# Side-chain swaps in an antibody Fv against ZYRO0E01628p

The starting design is an antibody Fv whose loops rest against a largely helical surface of ZYRO0E01628p from Zygosaccharomyces. The target shown may be one domain of that protein.

Target: MTGLSESFLQLTMLGDGSPNEDVLQLLMYSNFREQLSESAQELHNITDRILVHRASRSVTSIEAHGLILPLMAMLIESRERAKRIYRDALSSRMSTTTDWNIDPLCDEVHEELIRTNDLLKLYPRRESLW

Starting design: VH: QVQLQESGPGLVKPSETLSLTCTVSGFSVENQDWHWVRQAPGKGLEWLGVIDFTEVTTYNTPFTSRLTISVDTSKNQFSLKLSSVTAADTAVYYCARMYKRNFDHWGQGTLVTVSS VL: EIVLTQSPDFQSVTPKEKVTITCRASQSVGSYLHWYQQKPDQSPKLLIKHASTLVSGIPSRFSGSGSGTDFTLTINSLEAEDAATYYCQQSSLYPWTFGQGTKLEIK

A model of the two together, with the target as the first chain:
């Protein structure tokens, strides 16, 4: 703990021993950009997998439903993660301004969440199925 | 066609709580940013606050102790409660949706008068 | 909080002339500056989003320009129906704020 913490602090410290706030802000924004991008991609991929099964002509509607329900469980969990990451990124943006613009990634997450709304209406959550 | 409609009492007594509801039709209330904006008679527009699509609220500074914004997904509605009102709270109240950082849909507005 | 100052507060204008309304922000808002039109007893209506993007259904005589702190709404060839109050609004940093408004009247 102490040895690793001291080495990490030296990498992010100014010459006087205080934290380099510009470097720390850059690392924070890089992390939010990665998380937002991953969340949008995760929502997109799960949604597309569900839509593929829904549109499949090679299985019955009962068989398609059986393939979709586990993906809906994953989608619901992915939605909650995406909302949490967005919430954290928004809170951080309100407290600072940087050159790193995360707003397009926040918009992408929001658009992917809107895409999932129709699926939630078609496959409503039930405790026995989720 | 998305429509927003404010409803609630048009007259509220001083020190009481102003309570308004915005009914959303043609569109799900879920996963959108819902705002309240007001306009005192003959005056400009004043942003009150938001409940965002993650259900986090942010209120304009003068209202942080008095304002509550909430959403009811089962009724496709969101609402405003403003406590301890005075005559200065007399205004037309608008509900609005913000999408991609601009207000693209507005309700018709409802006048609320605070008077004894 | 970011203060938006519009100029002029009021303008009386002859039809078919060009009208320019400015909005100055107390700090940079990037392109997160939007223009609304409000006619008496009506809700605001979005005209221009993100400084310069004309909203679908809005006449092409309306245009917006600027970024950062200085923004302009332009009405080329003013029409009688354009008599209204115009507001700029920023969505860069909470709290969201509006300019004080610019009232246009027709001579």
């Amino acid at each position: 703990m102490t040895g690793l913490s001291e080495s990490f602090l030296q990498l992010t410290m100014l010459g006087d021993g205080s934290p380099n706030e510009d470097v720390l802000q850059l690392l924070m924004y890089s992390n939010f950009r990665e998380q937002l991008s991953e969340s949008a991609q995760e929502l997109h991929n799960i949604t597309d997998r569900i839509l593929v099964h829904r549109a499949s002509r090679s299985v019955t509607s009962i068989e398609a439903h059986g393939l979709i329900l586990p993906l809906m469980a994953m989608l619901i969990e992915s939605r909650e993660r995406a909302k949490r990451i967005y919430r954290d990124a928004l809170s951080s943006r309100m407290s600072t301004t940087t050159d790193w613009n995360i707003d397009p990634l926040c918009d992408e997450v929001h658009e992917e969440l809107i895409r999932t709304n129709d699926l939630l209406k078609l496959y409503p959550r039930r405790e026995s199925l989720w | 066609q998305v429509q927003l409609q404010e409803s609630g009492p048009g007259l509220v007594k001083p020190s009481e709580t102003l309570s308004l509801t915005c009914t959303v039709s043609g569109f799900s209330v879920e996963n959108q940013d819902w705002h309240w904006v007001r306009q005192a008679p003959g005056k400009g527009l004043e942003w009150l606050g938001v409940i965002d699509f993650t259900e986090v609220t942010t209120y304009n500074t003068p209202f942080t102790s008095r304002l509550t914004i909430s959403v009811d997904t089962s009724k496709n509605q969101f609402s405003l409660k403003l406590s301890s009102v005075t005559a200065a709270d007399t205004a037309v109240y608008y509900c609005a949706r913000m999408y991609k950082r601009n207000f693209d849909h507005w309700g018709q507005g409802t006048l609320v008068t605070v008077s004894s | 909080e970011i203060v938006l100052t519009q100029s002029p507060d009021f303008q009386s204008v002859t039809p078919k002339e060009k009208v320019t309304i400015t909005c100055r922000a107390s700090q940079s808002v990037g392109s997160y500056l939007h223009w609304y039109q409000q006619k008496p007893d009506q809700s605001p209506k979005l005209l221009i989003k993100h400084a310069s993007t004309l909203v679908s259904g809005i006449p092409s005589r309306f245009s917006g320009s600027g970024s950062g702190t200085d923004f302009t709404l332009t009405i080329n060839s003013l029409e009688a129906e354009d008599a209204a109050t115009y507001y700029c609004q920023q969505s860069s940093l909470y709290p969201w704020t509006f300019g004080q408004g610019t009232k246009l009247e027709i001579k």

All structures here are modeled, and every verdict on binding is a prediction drawn from them rather than a measurement. Numbering is sequential along each chain.

Heavy N31 hydrogen-bonds to target H110 and N117, while heavy F53, T54 and V56 cover the area around target Y86 and R87. Heavy K100 and R101 form salt bridges with target E111 and D103, respectively. Light Y32 also meets target D103, and light Y94 rests on target M94. Each mutant is made from, and compared with, the best design so far, called the reference.

## Heavy F53L

Heavy F53L scores far above the starting design and becomes the reference. In CDR-H2, phenylalanine lies against target Y86, H110 and L113; leucine keeps Y86 and H110. Heavy N31 gains a hydrogen bond to the target L113 backbone and light S92 gains one to target R93, although light Y94 leaves target M94. A smaller hydrophobic side chain may let the neighboring loops settle better.

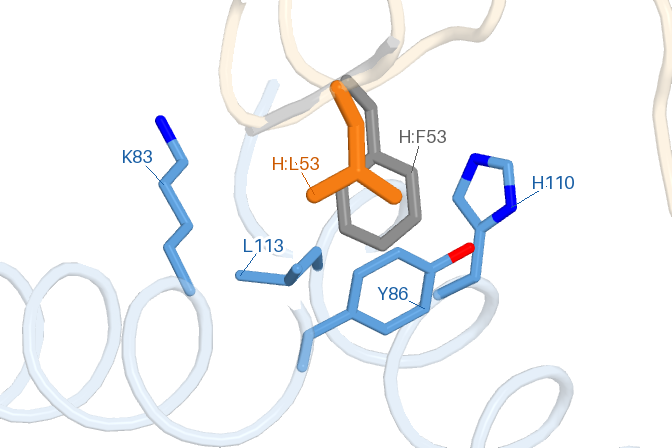
Heavy F53L, with the old side chain gray, the new one orange, and target K83, Y86, H110 and L113 blue. Here and below, any dashes link polar atoms that lie close in one sampled model; some don't hold up in repeat predictions, and the text doesn't count them.

## Heavy N31A/Q32S and light S92Q

Heavy N31A/Q32S with light S92Q scores far below the reference. Alanine cannot reproduce the side-chain hydrogen bonds from heavy N31 to target K83 and N117, and serine shortens the residue touching target I114. The mutant has no reliable pose, so these explanations are tentative.

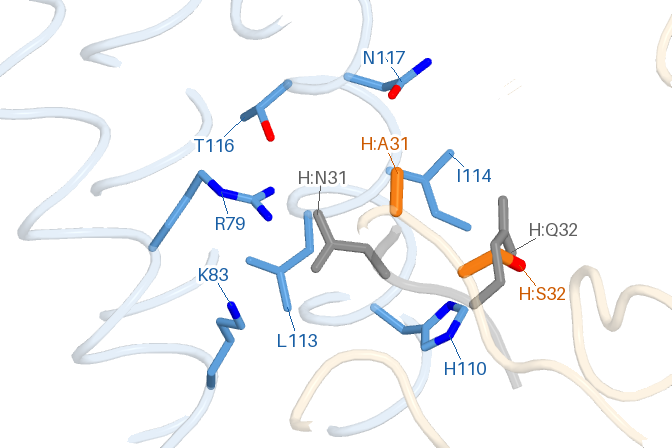
Heavy N31A/Q32S near target K83, H110, I114 and N117.

## Heavy R101Y and light S92Y

Pairing heavy R101Y with light S92Y scores below the reference. Heavy Y101 trades the salt bridge to target D103 for a hydrogen bond, while light Y92 adds packing against target R93 and T97. The added contacts may not repay the lost charge pair, though neither swap is tested alone.

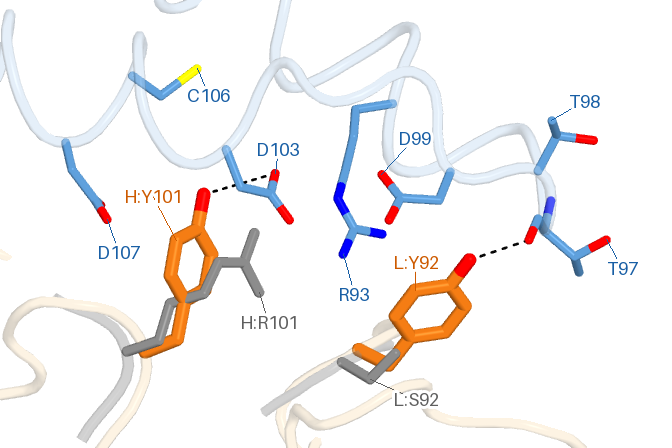
Heavy R101Y and light S92Y beside target R93, T97, D103 and D107.

## Heavy D33N/E55G/K100F

Heavy D33N/E55G/K100F falls far below the reference. Originally, heavy D33 only grazes the target and heavy E55 makes no lasting contact, but heavy K100 pairs with target E111. Phenylalanine cannot supply that charge, which is one possible reason the mutant cannot be placed with confidence.

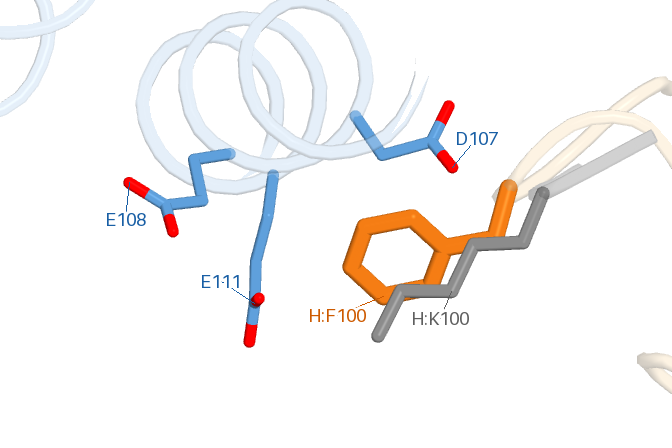
Heavy K100F with target D107, E108 and E111.

## Heavy D33A

On its own, heavy D33A scores far below the reference. The aspartate merely brushes target Y86 and H110, yet replacing it leaves the pose uncertain. The contacts do not explain so large an effect.

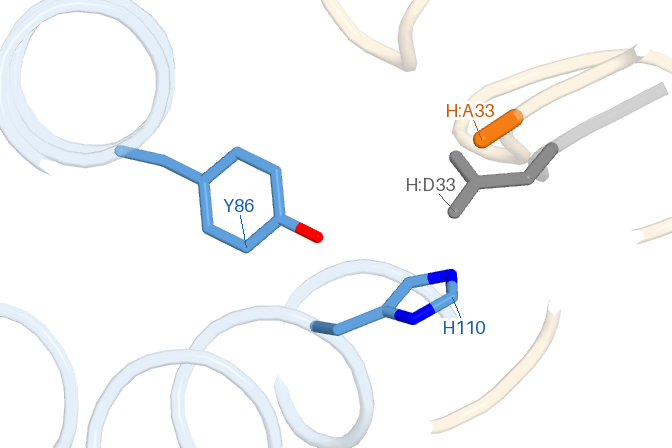
Heavy D33A beside target Y86 and H110.

## Heavy E30R/N31S/R101W

The heavy E30R/N31S/R101W mutant lands far below the reference. It shortens the side chain bonded to target K83 and N117 and removes the charge paired with target D103. Either change could matter, but no dependable pose emerges.

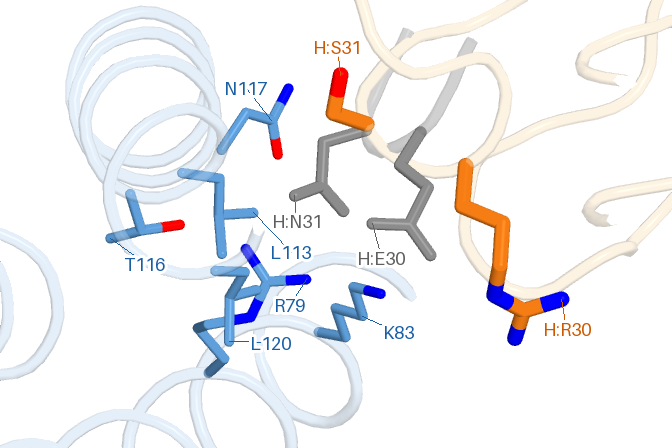
Heavy E30R/N31S overlaid on the reference pose, near target R79, K83 and N117.

## Heavy E30W/T54D and light S92Y

Heavy E30W/T54D plus light S92Y scores far below the reference. Heavy E30 and light S92 bond through their backbones, whereas heavy T54 fits against target K83 and R87 and hydrogen-bonds to R87. Disturbing that fit or adding aromatic bulk may be responsible; the new pose is unresolved.

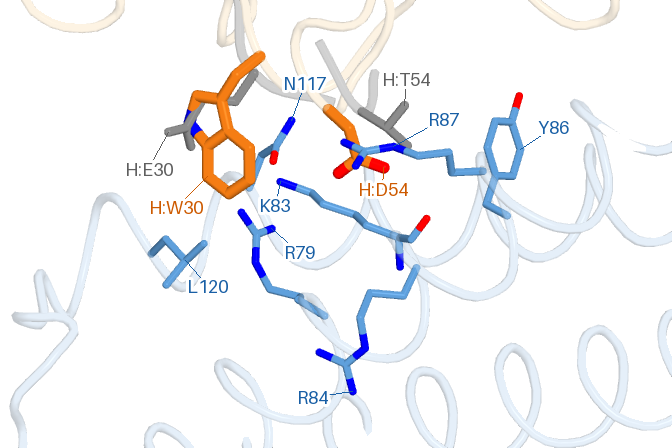
Heavy E30W/T54D overlaid on the reference pose, near target K83, R87 and N117.

## Heavy T54E

Heavy T54E alone drops far below the reference. Glutamate looks like a natural partner for target K83 and R87, yet it yields no trustworthy pose. Threonine's compact, branched shape probably matters more here than complementary charge.

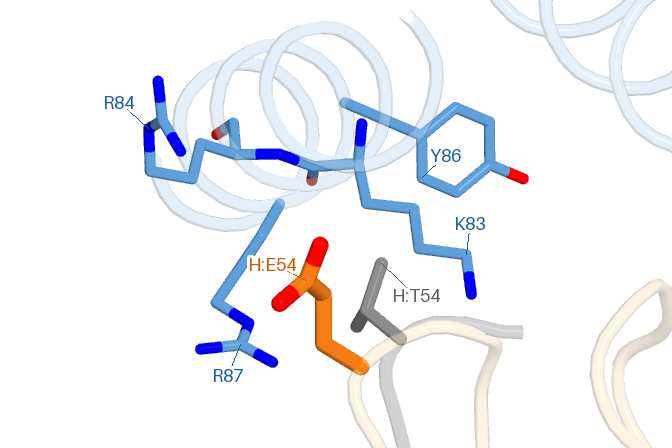
Heavy T54E placed on the reference pose beside target K83, Y86 and R87.

## Heavy N31S/Q32L/V56L

Heavy N31S/Q32L/V56L scores far below the reference. The leucines preserve packing against target I114 and R87, but heavy S31 holds only target N117, giving up K83, H110 and L113. The Fv shifts, and heavy L53 leaves target Y86. Hydrogen bonds gained elsewhere, to target H110 and E111, apparently do not compensate.

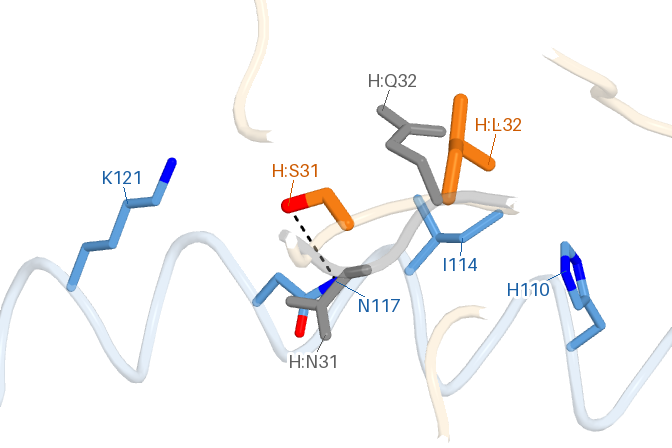
Heavy N31S/Q32L near target H110, I114 and N117, with the old binder overlaid on the new pose.

## Heavy L53E/K100Y and light Y32N

With heavy L53E/K100Y and light Y32N, the design scores far below the reference. The swaps put charge where leucine meets target Y86, remove the partner of target E111, and take away the ring against target D103. Each could contribute, and the mutant's placement is uncertain.

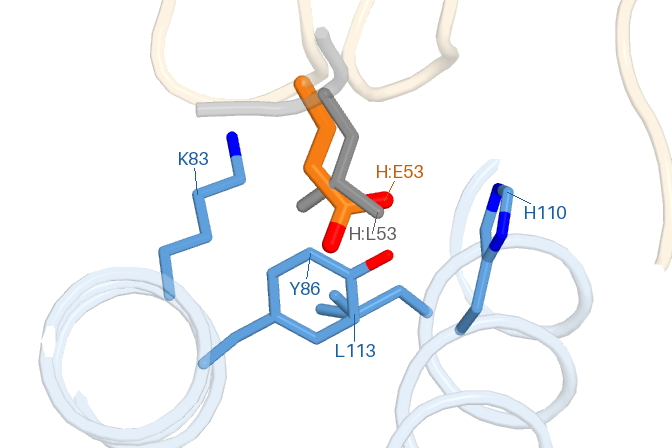
Heavy L53E overlaid on the reference pose, near target Y86 and H110.

## Heavy N31D/D33H

Heavy N31D/D33H scores above the reference, and both swaps carry forward. Heavy D31 keeps hydrogen bonds to target H110 and N117 while forming salt bridges with R79 and K83. Heavy H33 packs against and hydrogen-bonds to target Y86, which the aspartate hardly reached. Adding charge without changing size at one CDR-H1 position and extending reach at the other may both help.

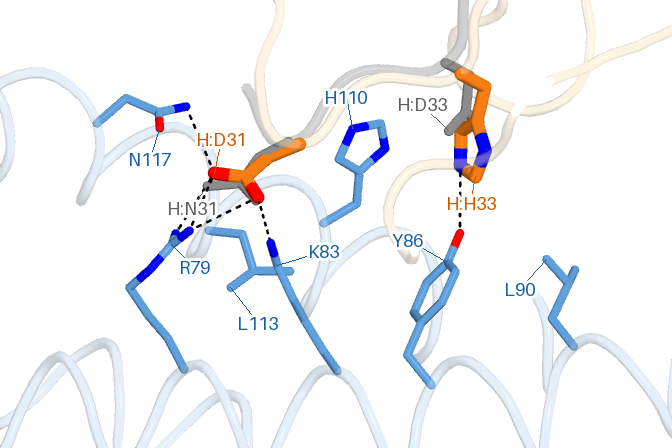
Heavy N31D/D33H with target R79, K83, Y86, H110 and N117.

## Light S92N/L93N/W96F

Light S92N/L93N/W96F comes in above the reference and replaces it. In CDR-L3, light S92 has only marginal contact in the outgoing reference, whereas N92 bonds to target R93 through both backbone and side chain. Light N93 gives up leucine's packing against target S95 and T96, and light F96 stays on target M94. The new bonds plausibly help, but the swaps' contributions cannot be separated.

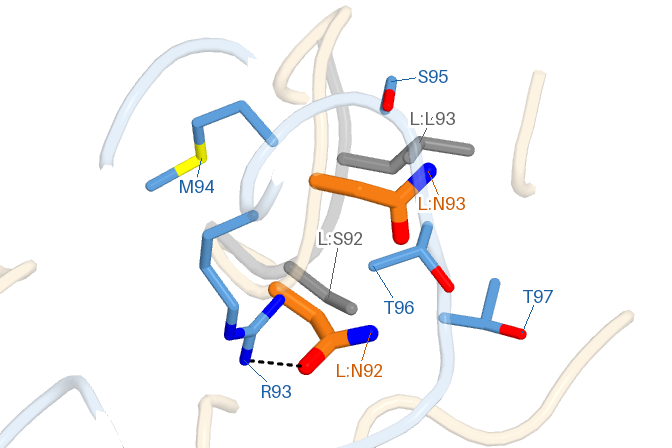
Light S92N/L93N beside target R93, M94, S95 and T96.

## Heavy L53G

Heavy L53G scores far below the reference. Glycine removes the side chain lying against target K83, Y86 and H110, and no convincing pose remains. Since leucine also scores above phenylalanine, this site seems to favor intermediate hydrophobic bulk.

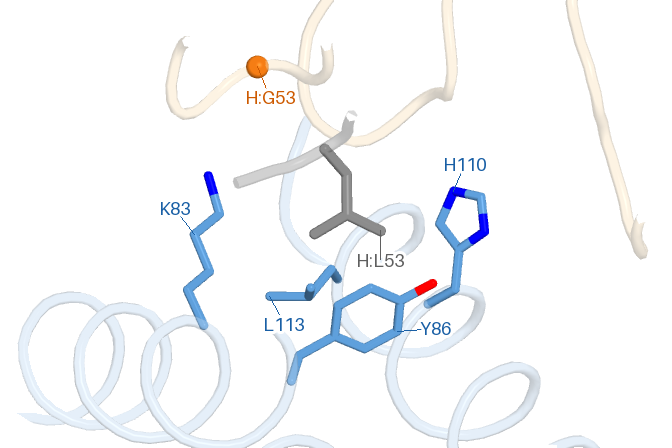
Heavy L53G placed on the reference pose among target K83, Y86 and H110.

## Heavy D31T/L53Y/T54S

Heavy D31T/L53Y/T54S ends up far below the reference. It removes the charge facing target R79 and K83, restores a large ring beside Y86, and trims the side chain against R87. All are plausible costs, though the pose is too uncertain to confirm them.

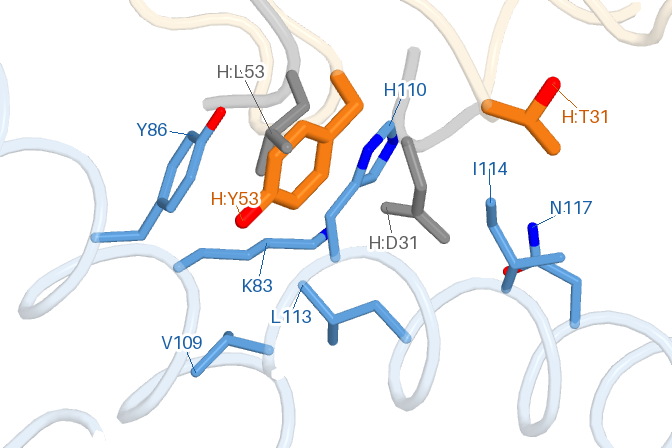
Heavy D31T/L53Y near target K83, Y86, H110 and N117.

## Heavy D31G/D52R

The heavy D31G/D52R mutant scores far below the reference. Glycine forfeits the salt bridges to target R79 and K83, while arginine brings bulk and opposite charge where heavy D52 touches target L90. Either could explain the lack of a reliable pose.

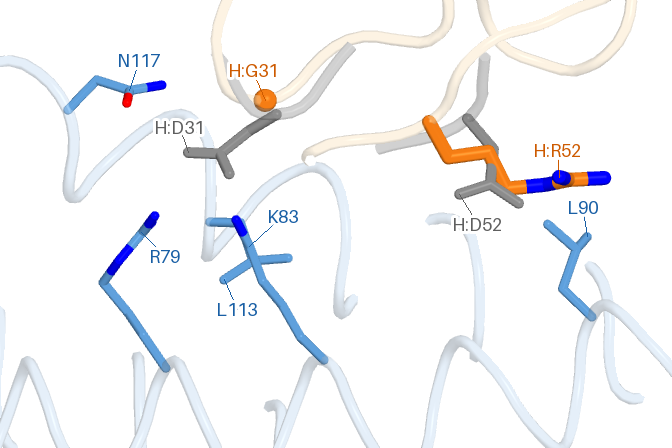
Heavy D31G/D52R overlaid on the reference pose, near target R79, K83 and L90.

## Heavy D31E/L53K/Y99L

Heavy D31E/L53K/Y99L sits far below the reference. Glutamate keeps the charge but lengthens the side chain, lysine introduces like charge near target K83, and leucine lacks tyrosine's hydroxyl for bonding to target E111. The pose is unresolved, and no single swap can be blamed.

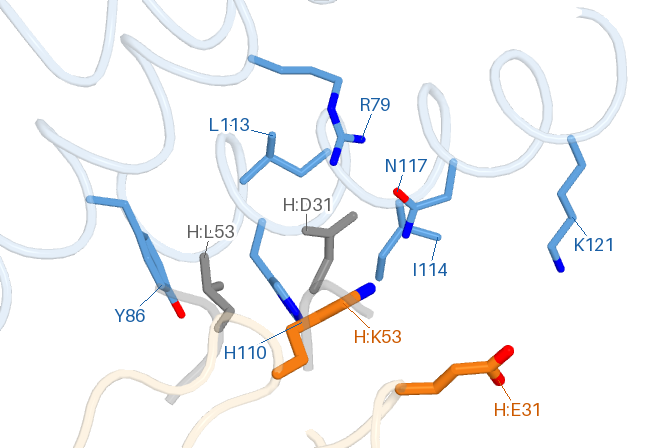
Heavy D31E/L53K with target R79, Y86, H110 and N117.

## Light N93H

Light N93H scores about level with the reference and is not kept. Histidine lies against target M94 and T97, which asparagine only skims, but the extra contact brings no clear predicted gain.

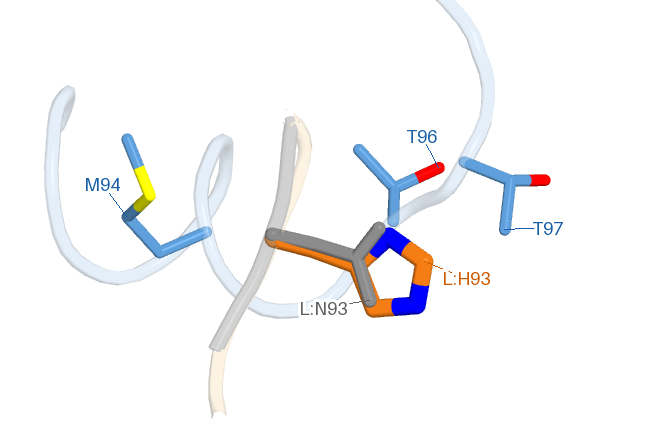
Light N93H beside target M94, T96 and T97.

## Heavy N31D/D33H/F53L and light S92N/L93N/W96F

The best design of the series combines these swaps, scores far above the start, and has a confidently predicted interface.

Final design: VH: QVQLQESGPGLVKPSETLSLTCTVSGFSVEDQHWHWVRQAPGKGLEWLGVIDLTEVTTYNTPFTSRLTISVDTSKNQFSLKLSSVTAADTAVYYCARMYKRNFDHWGQGTLVTVSS VL: EIVLTQSPDFQSVTPKEKVTITCRASQSVGSYLHWYQQKPDQSPKLLIKHASTLVSGIPSRFSGSGSGTDFTLTINSLEAEDAATYYCQQSNNYPFTFGQGTKLEIK

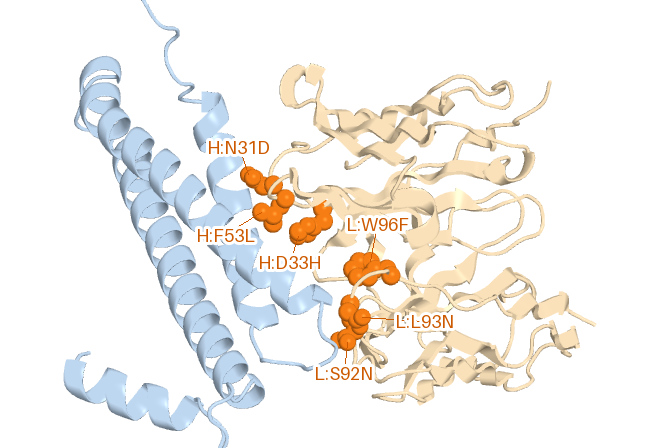
The final complex, with the target pale blue, the binder pale orange, and side chains that differ from the start as orange spheres.

## What the target wants from a binder

The predictions favor a closely fitted heavy chain: aspartate at heavy 31 facing target R79 and K83, histidine at heavy 33 against target Y86, a medium hydrophobic side chain at heavy 53, and compact threonine at heavy 54 beside target R87. They also favor retaining positive charges at heavy 100 and 101 for target E111 and D103, and tyrosine at heavy 99 against target H110.

On the light chain, the favored combination has tyrosine at 32 for target D103, asparagine at 92 for target R93, and aromatic rings at 94 and 96 against target M94. Light 93 appears more tolerant. Many of these preferences rest on grouped swaps or modeled contacts alone.

The clearest things to avoid are phenylalanine or glycine at heavy 53, alanine at heavy 33, and glutamate at heavy 54. Every mutant that trades a CDR-H3 positive charge for an aromatic ring also scores below its reference, even when it gains contacts.